Sequence changes in a nanobody against a bacterial HEPN domain-containing protein

The target is a HEPN domain-containing protein from bacteria, and the sequence shown may be a single domain of it. HEPN domains are small helical folds, many of which occur in proteins that act on RNA. The structures and binding outcomes discussed here all come from computer prediction, and none has been measured.

The target sequence is: MTSEQEALIAKAERSLAAAKTLHAEKHPDFAISRLYYAMFYLAEALLLGDGLTFSRHSAVIAAFGKHFAKTARLPAEYHLFLREAQDMRNLGDYDTGATLTEADSAEQLRRADDFLQVAQRFLDDMSKR

The binder is a nanobody, a single antibody domain that reaches its target mainly through three loops, CDR1, CDR2 and CDR3. Residues are numbered sequentially along each chain as shown. The starting sequence is: QVQLQESGGGLVQAGGSLRLSCAASGNISSRAFMGWYRQAPGKEREFVAGILRDYTEYADSVKGRFTISRDNAKNTVYLQMNSLKPEDTAVYYCAARNESESDYYWGQGTQVTVSS

Predicted complex (target, then binder):
Amino acid sequence: MTSEQEALIAKAERSLAAAKTLHAEKHPDFAISRLYYAMFYLAEALLLGDGLTFSRHSAVIAAFGKHFAKTARLPAEYHLFLREAQDMRNLGDYDTGATLTEADSAEQLRRADDFLQVAQRFLDDMSKR
Amino acid sequence: QVQLQESGGGLVQAGGSLRLSCAASGNISSRAFMGWYRQAPGKEREFVAGILRDYTEYADSVKGRFTISRDNAKNTVYLQMNSLKPEDTAVYYCAARNESESDYYWGQGTQVTVSS
């Protein structure tokens, strides 16, 4: 991994740790926002391994799907996890009556942790080549 | 313990349609990832389509021709295959993965043969 990829993984780890605290303090909407960013940073780190960077969130998410999910370089569900996380973050940001629950943030925690482990293995394998 | 049973395969002319079904039984989560993979003779198994809740993903080779859907009441996932080509000839496998597990469950496969 490059130092830039390491920085993105570190941001993902810190975002996941922050989300764990927010979830434990019963702030599922804030936890879910941090979990989206954790997954987003993982997608950016993976894309950077292909020499790709983008300025818009939608471009990052679309490129991750194109280069990793549709090609089966990673299991397809991680792109679906990221898309769902984006929608859940948007729901929490725009709806003062939003019903994001502690069960929702618990599920997103498991998914973000899973994605972190898969992304780290992939990047470690690429570095050994 | 999850068991997957595919059905709906068969022989069809190029340009035709088929609908595959995959019935899941056992401890499958309503939030599990489910999908379709295929393997042609002499080739590696490849991703076709996947579904998580209402979110779908397609391989580029099938996008616009195939549609994945899910009936949670029946624990069944479907693959509607339109505009079939000889290149679509393969054994089609259903796959599922619960959110807390690392391994996929696989069906036994159903043969799809598209004649020119």

The site on the target is built mostly from helices, with a short loop stretch around Lys70, Ala72 and Pro75. It is rich in charge. The acids Glu77, Glu84, Asp87, Asp104, Glu107 and Asp114 lie among the bases Lys70, Arg83 and Arg111, while Ala69, Ala76, Leu80 and Phe81 offer greasy surface between them. In the starting design, Arg31 of CDR1 forms salt bridges with target Glu84 and Glu107, and Phe33 lies against Glu77 and Leu80. CDR2 covers the middle of the site through Leu52, Arg53, Tyr55, Thr56 and Glu57. From CDR3, Arg97 bridges to Glu77 and Asp114, and Tyr104 hydrogen-bonds to Glu77. Each mutant below is compared with the working design, meaning the best one so far.

The first mutant carries two changes in CDR2, Arg53 to Lys and Ala59 to Glu. The predicted call is that they do nothing to binding, and the working design stays as it is. Arg53 rests against target Glu84 and forms a salt bridge with it, and Lys53 does both as well. Position 59 only grazes Lys70, before and after. The likely reason for the level result is that lysine keeps the positive charge that Glu84 pairs with.

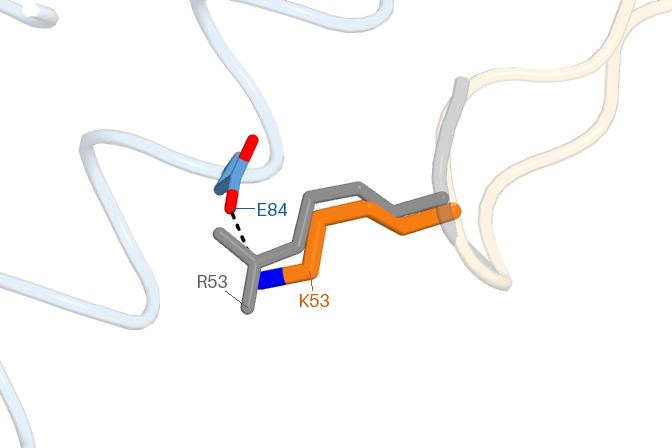
Close-up of Arg53 to Lys, with the old side chain in gray, the new one in orange and target residue Glu84 in blue. Each close-up shows one of several predicted models, with close polar atoms joined by dashes; the discussion ignores those that don't recur across predictions.

The next mutant combines Ile51 to Phe in CDR2 with Tyr104 to Pro in CDR3. Together they render the binder far less sticky toward the target, by prediction, and neither is kept. Ile51 only brushes Leu80, whereas Tyr104 lies against Glu77 and hydrogen-bonds to it. The model finds no reliable placement for the mutant, so its new contacts cannot be read. Proline has neither the ring nor the hydroxyl of tyrosine, which may explain part of the loss, though the larger Phe51 could also contribute.

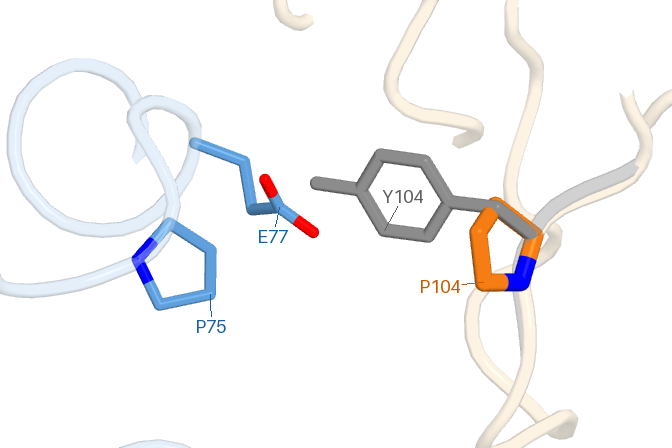
Close-up of Tyr104 to Pro, laid onto the earlier design's pose, with target residues Pro75 and Glu77.

Two neighbours in CDR2 change next, Glu57 to Met and Tyr58 to Asp. The predicted consequence for complex formation is a loss, and the working design stands. Glu57 forms a salt bridge with target Arg83, hydrogen-bonds to His79 and lies against Ala69, Lys70 and Leu80. Met57 keeps broad contact with this surface and adds Ala76, but it has no charge for Arg83 and no hydrogen bond to His79. Position 58 touches Lys70 only lightly in both versions, and Arg31 loses its bridge to Glu84. The missing charge at position 57 is a plausible cause, though the two changes are not separated.

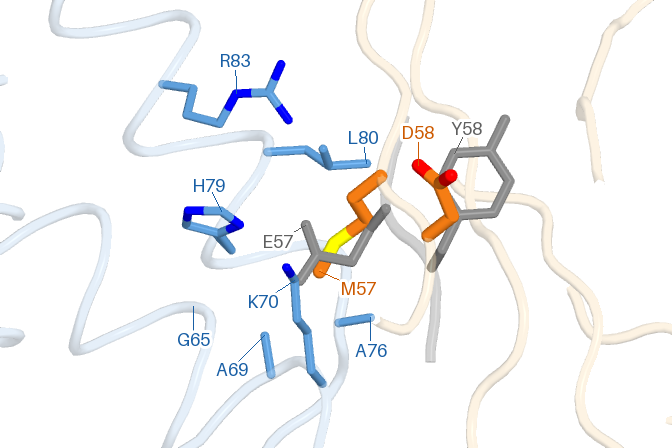
Close-up of Glu57 to Met and Tyr58 to Asp, with target residues Gly65, Ala69, Lys70, Ala76, His79, Leu80 and Arg83.

The following mutant pairs Thr56 to Glu in CDR2 with Tyr104 to Asn in CDR3. Its predicted binding falls far below that of the working design, which is retained. Residue 56 meets target Arg83 through a backbone hydrogen bond, and this survives the change of side chain. Asn104, by contrast, only skims Glu77, where Tyr104 had packed and hydrogen-bonded. The weaker contact at position 104 is the visible difference, but an effect of Glu56 cannot be excluded.

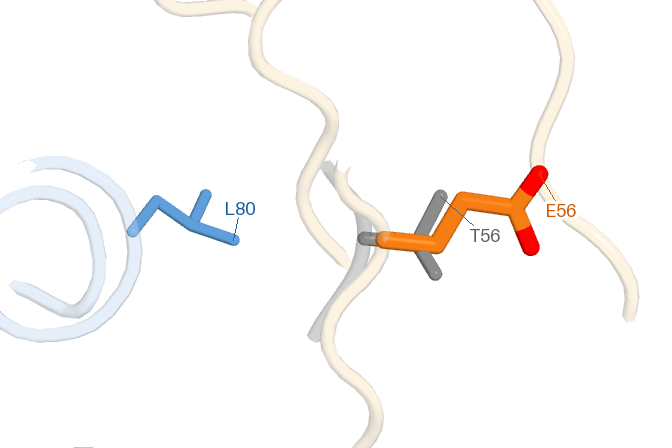
Close-up of Thr56 to Glu, with target residue Leu80.

Arg31 to Lys in CDR1 and Tyr104 to Leu in CDR3 come next. The pair seems to hurt, according to the prediction, and is not carried forward. Arg31 bridges to Glu84 and Glu107 despite lying close to the like-charged Arg111, but Lys31 makes only light contact with Glu107 and Arg111. Leu104 loses the hydrogen bond to Glu77 and most of the packing there, although Arg97 now rests against Glu77. Lysine has the same charge as arginine but a smaller charged group, which may hold two acids less well. The share of each change remains open.

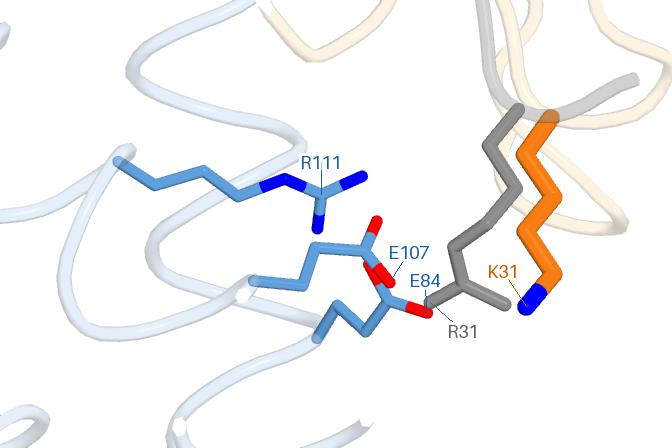
Close-up of Arg31 to Lys, with target residues Glu84, Glu107 and Arg111.

Two CDR2 positions are altered in the next mutant, Tyr55 to Glu and Glu57 to Gly. The predicted call is a large reduction in binding, so both original residues remain. Tyr55 lies across Leu80, Arg83, Glu84 and Asp87 and hydrogen-bonds to Asp87, while Glu57 serves Arg83 and His79. The mutant has no dependable predicted pose. Glu55 would bring negative charge toward the acids Glu84 and Asp87, and Gly57 has no side chain to offer, so either change could plausibly do harm.

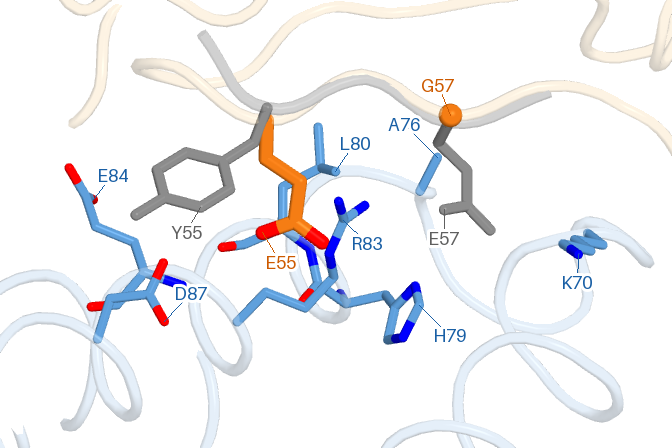
Close-up of Tyr55 to Glu and Glu57 to Gly, laid onto the earlier design's pose, with target residues Lys70, Ala76, His79, Leu80, Arg83, Glu84 and Asp87.

The next mutant joins Phe33 to Tyr in CDR1 with Tyr55 to Leu in CDR2. The two render the binder stickier toward the target, by prediction, and both enter the working design. Tyr33 keeps the contacts of Phe33 with Glu77 and Leu80. Leu55 still lies against Arg83 and Glu84 but gives up Leu80, Asp87 and the hydrogen bond to Asp87. Elsewhere, Leu52 gains contact with Glu84, and Arg31 exchanges its bridge to Glu84 for one to Asp104, with a new backbone hydrogen bond to Arg111. The resettling of Arg31 may matter more than the direct contacts of Leu55, but the predicted contacts do not settle which change helps.

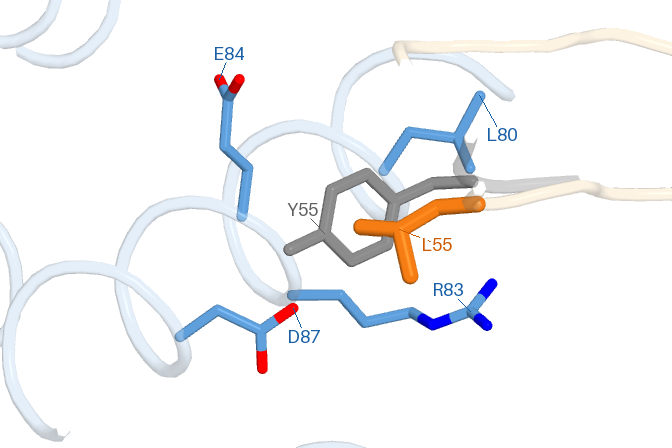
Close-up of Tyr55 to Leu, with target residues Leu80, Arg83, Glu84 and Asp87.

Arg31 to Asn in CDR1 is now combined with Glu57 to Tyr in CDR2. The predicted consequence for complex formation is a large loss, and the working design is unchanged. Arg31 bridges to Asp104 and Glu107, and Glu57 bridges to Arg83 and hydrogen-bonds to His79. The mutant's pose is too uncertain to read. Both changes remove a charge that has an opposite partner on the target, which probably accounts for much of the drop without showing which matters more.

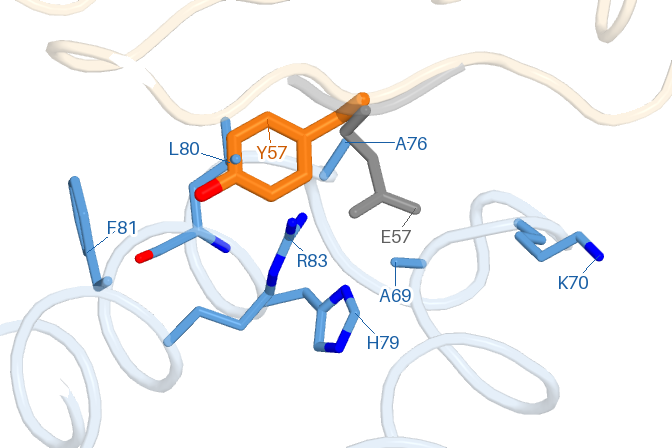
Close-up of Glu57 to Tyr, laid onto the earlier design's pose, with target residues Ala69, Lys70, Ala76, His79, Leu80, Phe81 and Arg83.

Thr56 to Ile in CDR2 and Arg97 to Ala in CDR3 form the next mutant. Its predicted binding is far weaker than that of the working design, and neither change is adopted. Thr56 contributes its backbone hydrogen bond to Arg83, and Arg97 forms salt bridges with Glu77 and Asp114. No trustworthy pose emerges for the mutant. Alanine cannot replace the charge that Arg97 places between two acids, a likely though not isolated source of the loss.

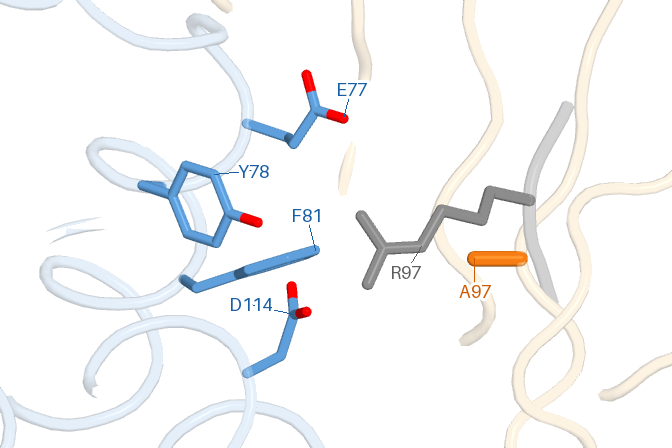
Close-up of Arg97 to Ala, with target residues Glu77, Tyr78, Phe81 and Asp114.

Two further CDR2 changes follow, Leu52 to Ser and Tyr58 to Gln. They seem to hurt badly, on the prediction, and are dropped. Leu52 lies against Leu80, Phe81, Glu84 and Arg111. Ser52 keeps Leu80 and gains hydrogen bonds to Glu84 and Arg111, but loses its contact with Phe81. Residue 58 grazes Lys70 either way, and Arg31 loses its bridge to Glu107 and its backbone hydrogen bond to Arg111. The small, polar serine probably covers the greasy patch less well than leucine.

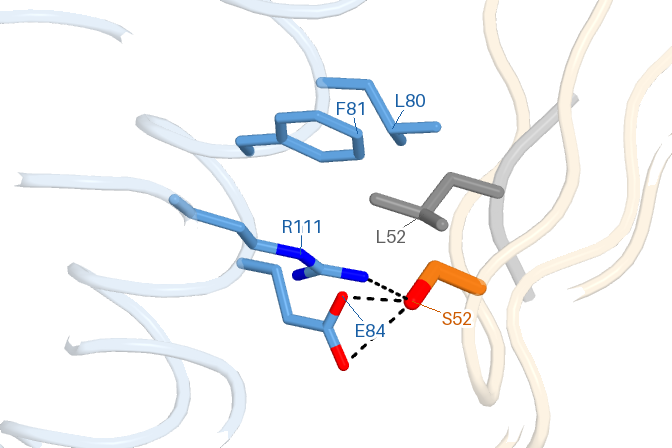
Close-up of Leu52 to Ser, with target residues Leu80, Phe81, Glu84 and Arg111.

The next mutant has Tyr58 to Asp in CDR2 and Glu101 to Ala in CDR3. The predicted call is that the pair enhances binding, and both changes join the working design. Tyr58 had barely met Lys70, but Asp58 forms a salt bridge with it. Glu57 also turns to Lys70, giving up its bridge to Arg83, while Arg31 regains Glu84. Position 101 has no steady contact before or after. Opposite charge at Lys70 is a reasonable explanation, but Asp58 also appears in the weaker mutant with Met57, so its benefit may depend on its surroundings.

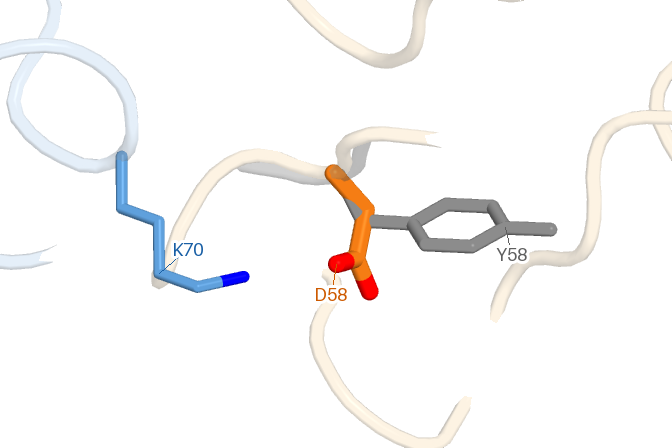
Close-up of Tyr58 to Asp, with target residue Lys70.

In CDR3, Ala101 to Tyr and Tyr104 to Ile are tried together. They render the binder far less sticky toward the target, by prediction, and the working design keeps Ala101 and Tyr104. Tyr101 gains a contact with Asp114, but Ile104 has no steady contact at all, so both the packing and the hydrogen bond to Glu77 disappear. Arg31 also loses its bridge to Glu84. Isoleucine cannot form that side-chain hydrogen bond, which may outweigh what Tyr101 gains.

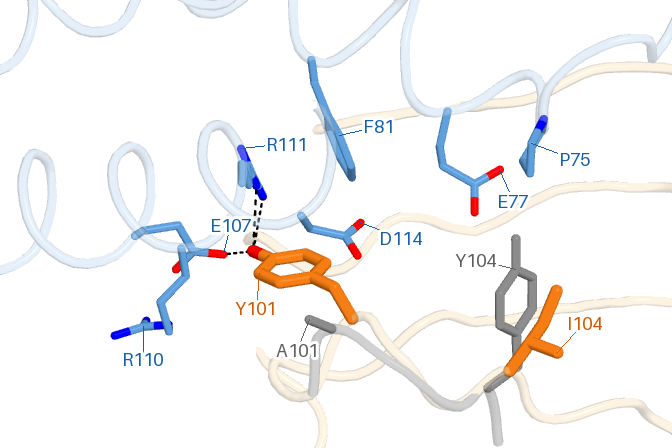
Close-up of Ala101 to Tyr and Tyr104 to Ile, with target residues Pro75, Glu77, Phe81, Glu107, Arg110, Arg111 and Asp114.

Glu57 to Asp in CDR2 is then paired with Glu99 to Lys in CDR3. The predicted consequence for complex formation is a gain, and both changes are carried forward. Asp57 keeps the hydrogen bond to His79, lies against His79 and Leu80, and bridges to Arg83 where Glu57 had bridged to Lys70. Glu99 sat near Glu107 and Arg110, whereas Lys99 lightly touches Asp114. Arg97 gains contact with Glu77 and Phe81, and Ala101 with Tyr78. A positive residue 99 probably suits this acidic neighbourhood better, though the part played by Asp57 is not separated.

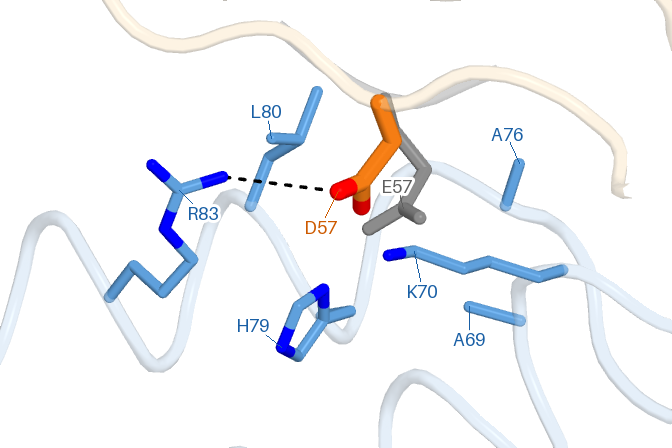
Close-up of Glu57 to Asp, with target residues Ala69, Lys70, Ala76, His79, Leu80 and Arg83.

The next mutant changes Tyr33 to Asp in CDR1 and Asp57 to Pro in CDR2. Its predicted binding falls far short of the working design, which is kept. Tyr33 lies against Glu77 and Leu80, and Asp57 holds Arg83 and His79. The mutant's placement is not resolved with confidence. Asp33 would put a negative charge near Glu77, and Pro57 has no charge for Arg83; either or both may be responsible.

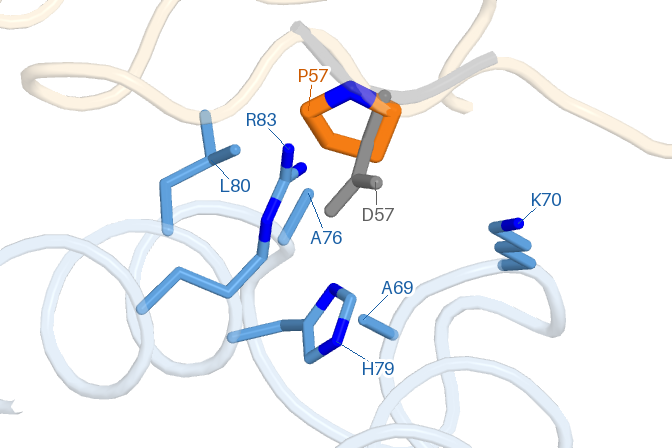
Close-up of Asp57 to Pro, laid onto the earlier design's pose, with target residues Ala69, Lys70, Ala76, His79, Leu80 and Arg83.

Gly50 to Asn in CDR2 and Arg97 to Val in CDR3 come next. The pair seems to hurt, as modelled, and is set aside. Asn50 packs against Leu80, which Gly50 only brushed. Arg97 bridges to Glu77 and Asp114, hydrogen-bonds to Tyr78 and lies against Phe81, while Val97 retains only a faint contact with Glu77. The lost charge at position 97 is the likelier cause, but Asn50 is not tested alone.

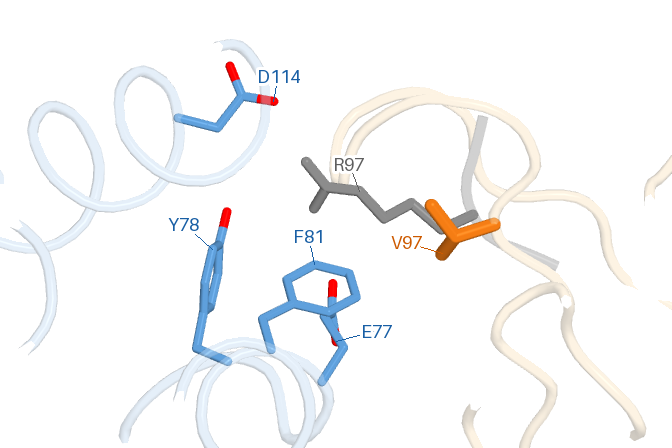
Close-up of Arg97 to Val, with target residues Glu77, Tyr78, Phe81 and Asp114.

Leu52 to His in CDR2 now accompanies Tyr104 to Asn in CDR3. The predicted call is that they reduce binding, and the working design remains in place. His52 still covers Leu80, Phe81 and Glu84 and adds a hydrogen bond to Glu84. Asn104 merely skims Glu77, and Arg31 loses its bridge to Glu84 and its hydrogen bonds to Gln108 and Arg111. The smaller Asn104, without an aromatic ring, may be the weaker point, since His52 keeps its direct contacts.

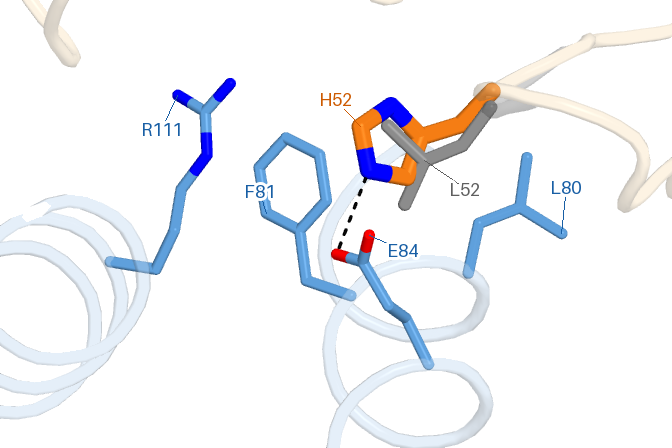
Close-up of Leu52 to His, with target residues Leu80, Phe81, Glu84 and Arg111.

Another mutant combines Tyr33 to His in CDR1 with Thr56 to Trp in CDR2. Together they render the binder no more or less sticky toward the target, by prediction, and the working design is retained. His33 keeps Glu77 and Leu80 and adds Phe81, while Trp56 preserves the backbone hydrogen bond to Arg83. Asp57 gains a bridge to Lys70, but Arg31 loses its bridge to Glu84 and its hydrogen bond to Gln108. These gains and losses may roughly cancel.

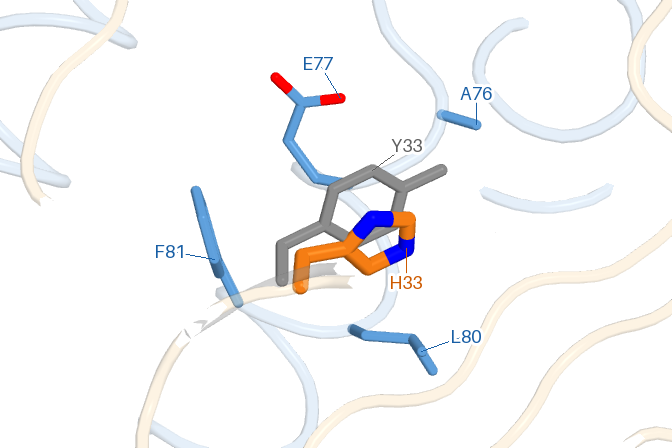
Close-up of Tyr33 to His, with target residues Ala76, Glu77, Leu80 and Phe81.

The overall best is therefore the design with Tyr33, Leu55, Asp57, Asp58, Lys99 and Ala101, predicted to bind far better than the starting design. Its sequence is: QVQLQESGGGLVQAGGSLRLSCAASGNISSRAYMGWYRQAPGKEREFVAGILRDLTDDADSVKGRFTISRDNAKNTVYLQMNSLKPEDTAVYYCAARNKSASDYYWGQGTQVTVSS

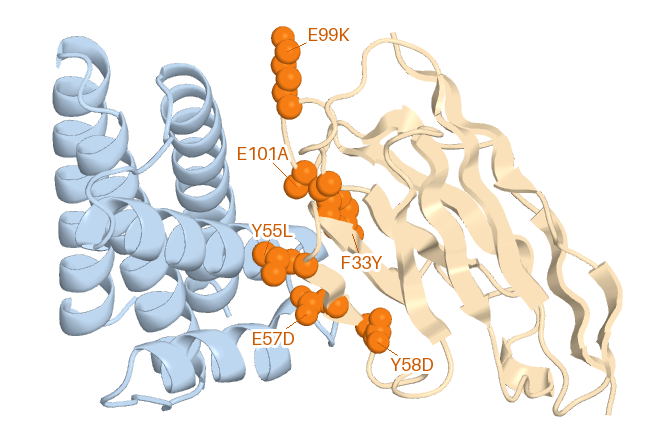
The whole final complex, with the target in pale blue, the binder in pale orange and the side chains that differ from the start as orange spheres.

Taken together, the predictions favor a binder that matches the charges of this site while keeping its greasy centre covered. Positive side chains belong opposite the acids. Arginine is favored at position 31, near Glu84 and Asp104, and at position 97, between Glu77 and Asp114; every replacement tried at either position accompanies a loss, though always beside a second change. Position 53 needs a positive charge for Glu84, and arginine and lysine appear equivalent there. Lysine at position 99 belongs to a favorable pair.

Negative side chains suit the opposite edge. Position 57 favors an acid that can serve Arg83 or Lys70 and reach His79, whereas methionine, glycine, tyrosine and proline all appear in weaker mutants. Aspartate at position 58 can pair with Lys70, but it occurs in both a better and a worse mutant, so its value is less certain.

Between these charges, leucine at position 52 is favored over serine or histidine for covering Leu80 and Phe81, and leucine at position 55 appears in an improved pair. An aromatic residue at position 33 suits Glu77 and Leu80. Tyrosine at position 104 is the most consistent demand, since proline, asparagine, leucine and isoleucine each accompany a loss. Position 56 acts through its backbone, so its contact does not reveal a preferred side chain. What the predictions advise against is negative charge at positions 33 and 55, near the target's acids, and the loss of charge at positions 31, 57 and 97. Because most of these changes were made in pairs, the individual preferences remain provisional.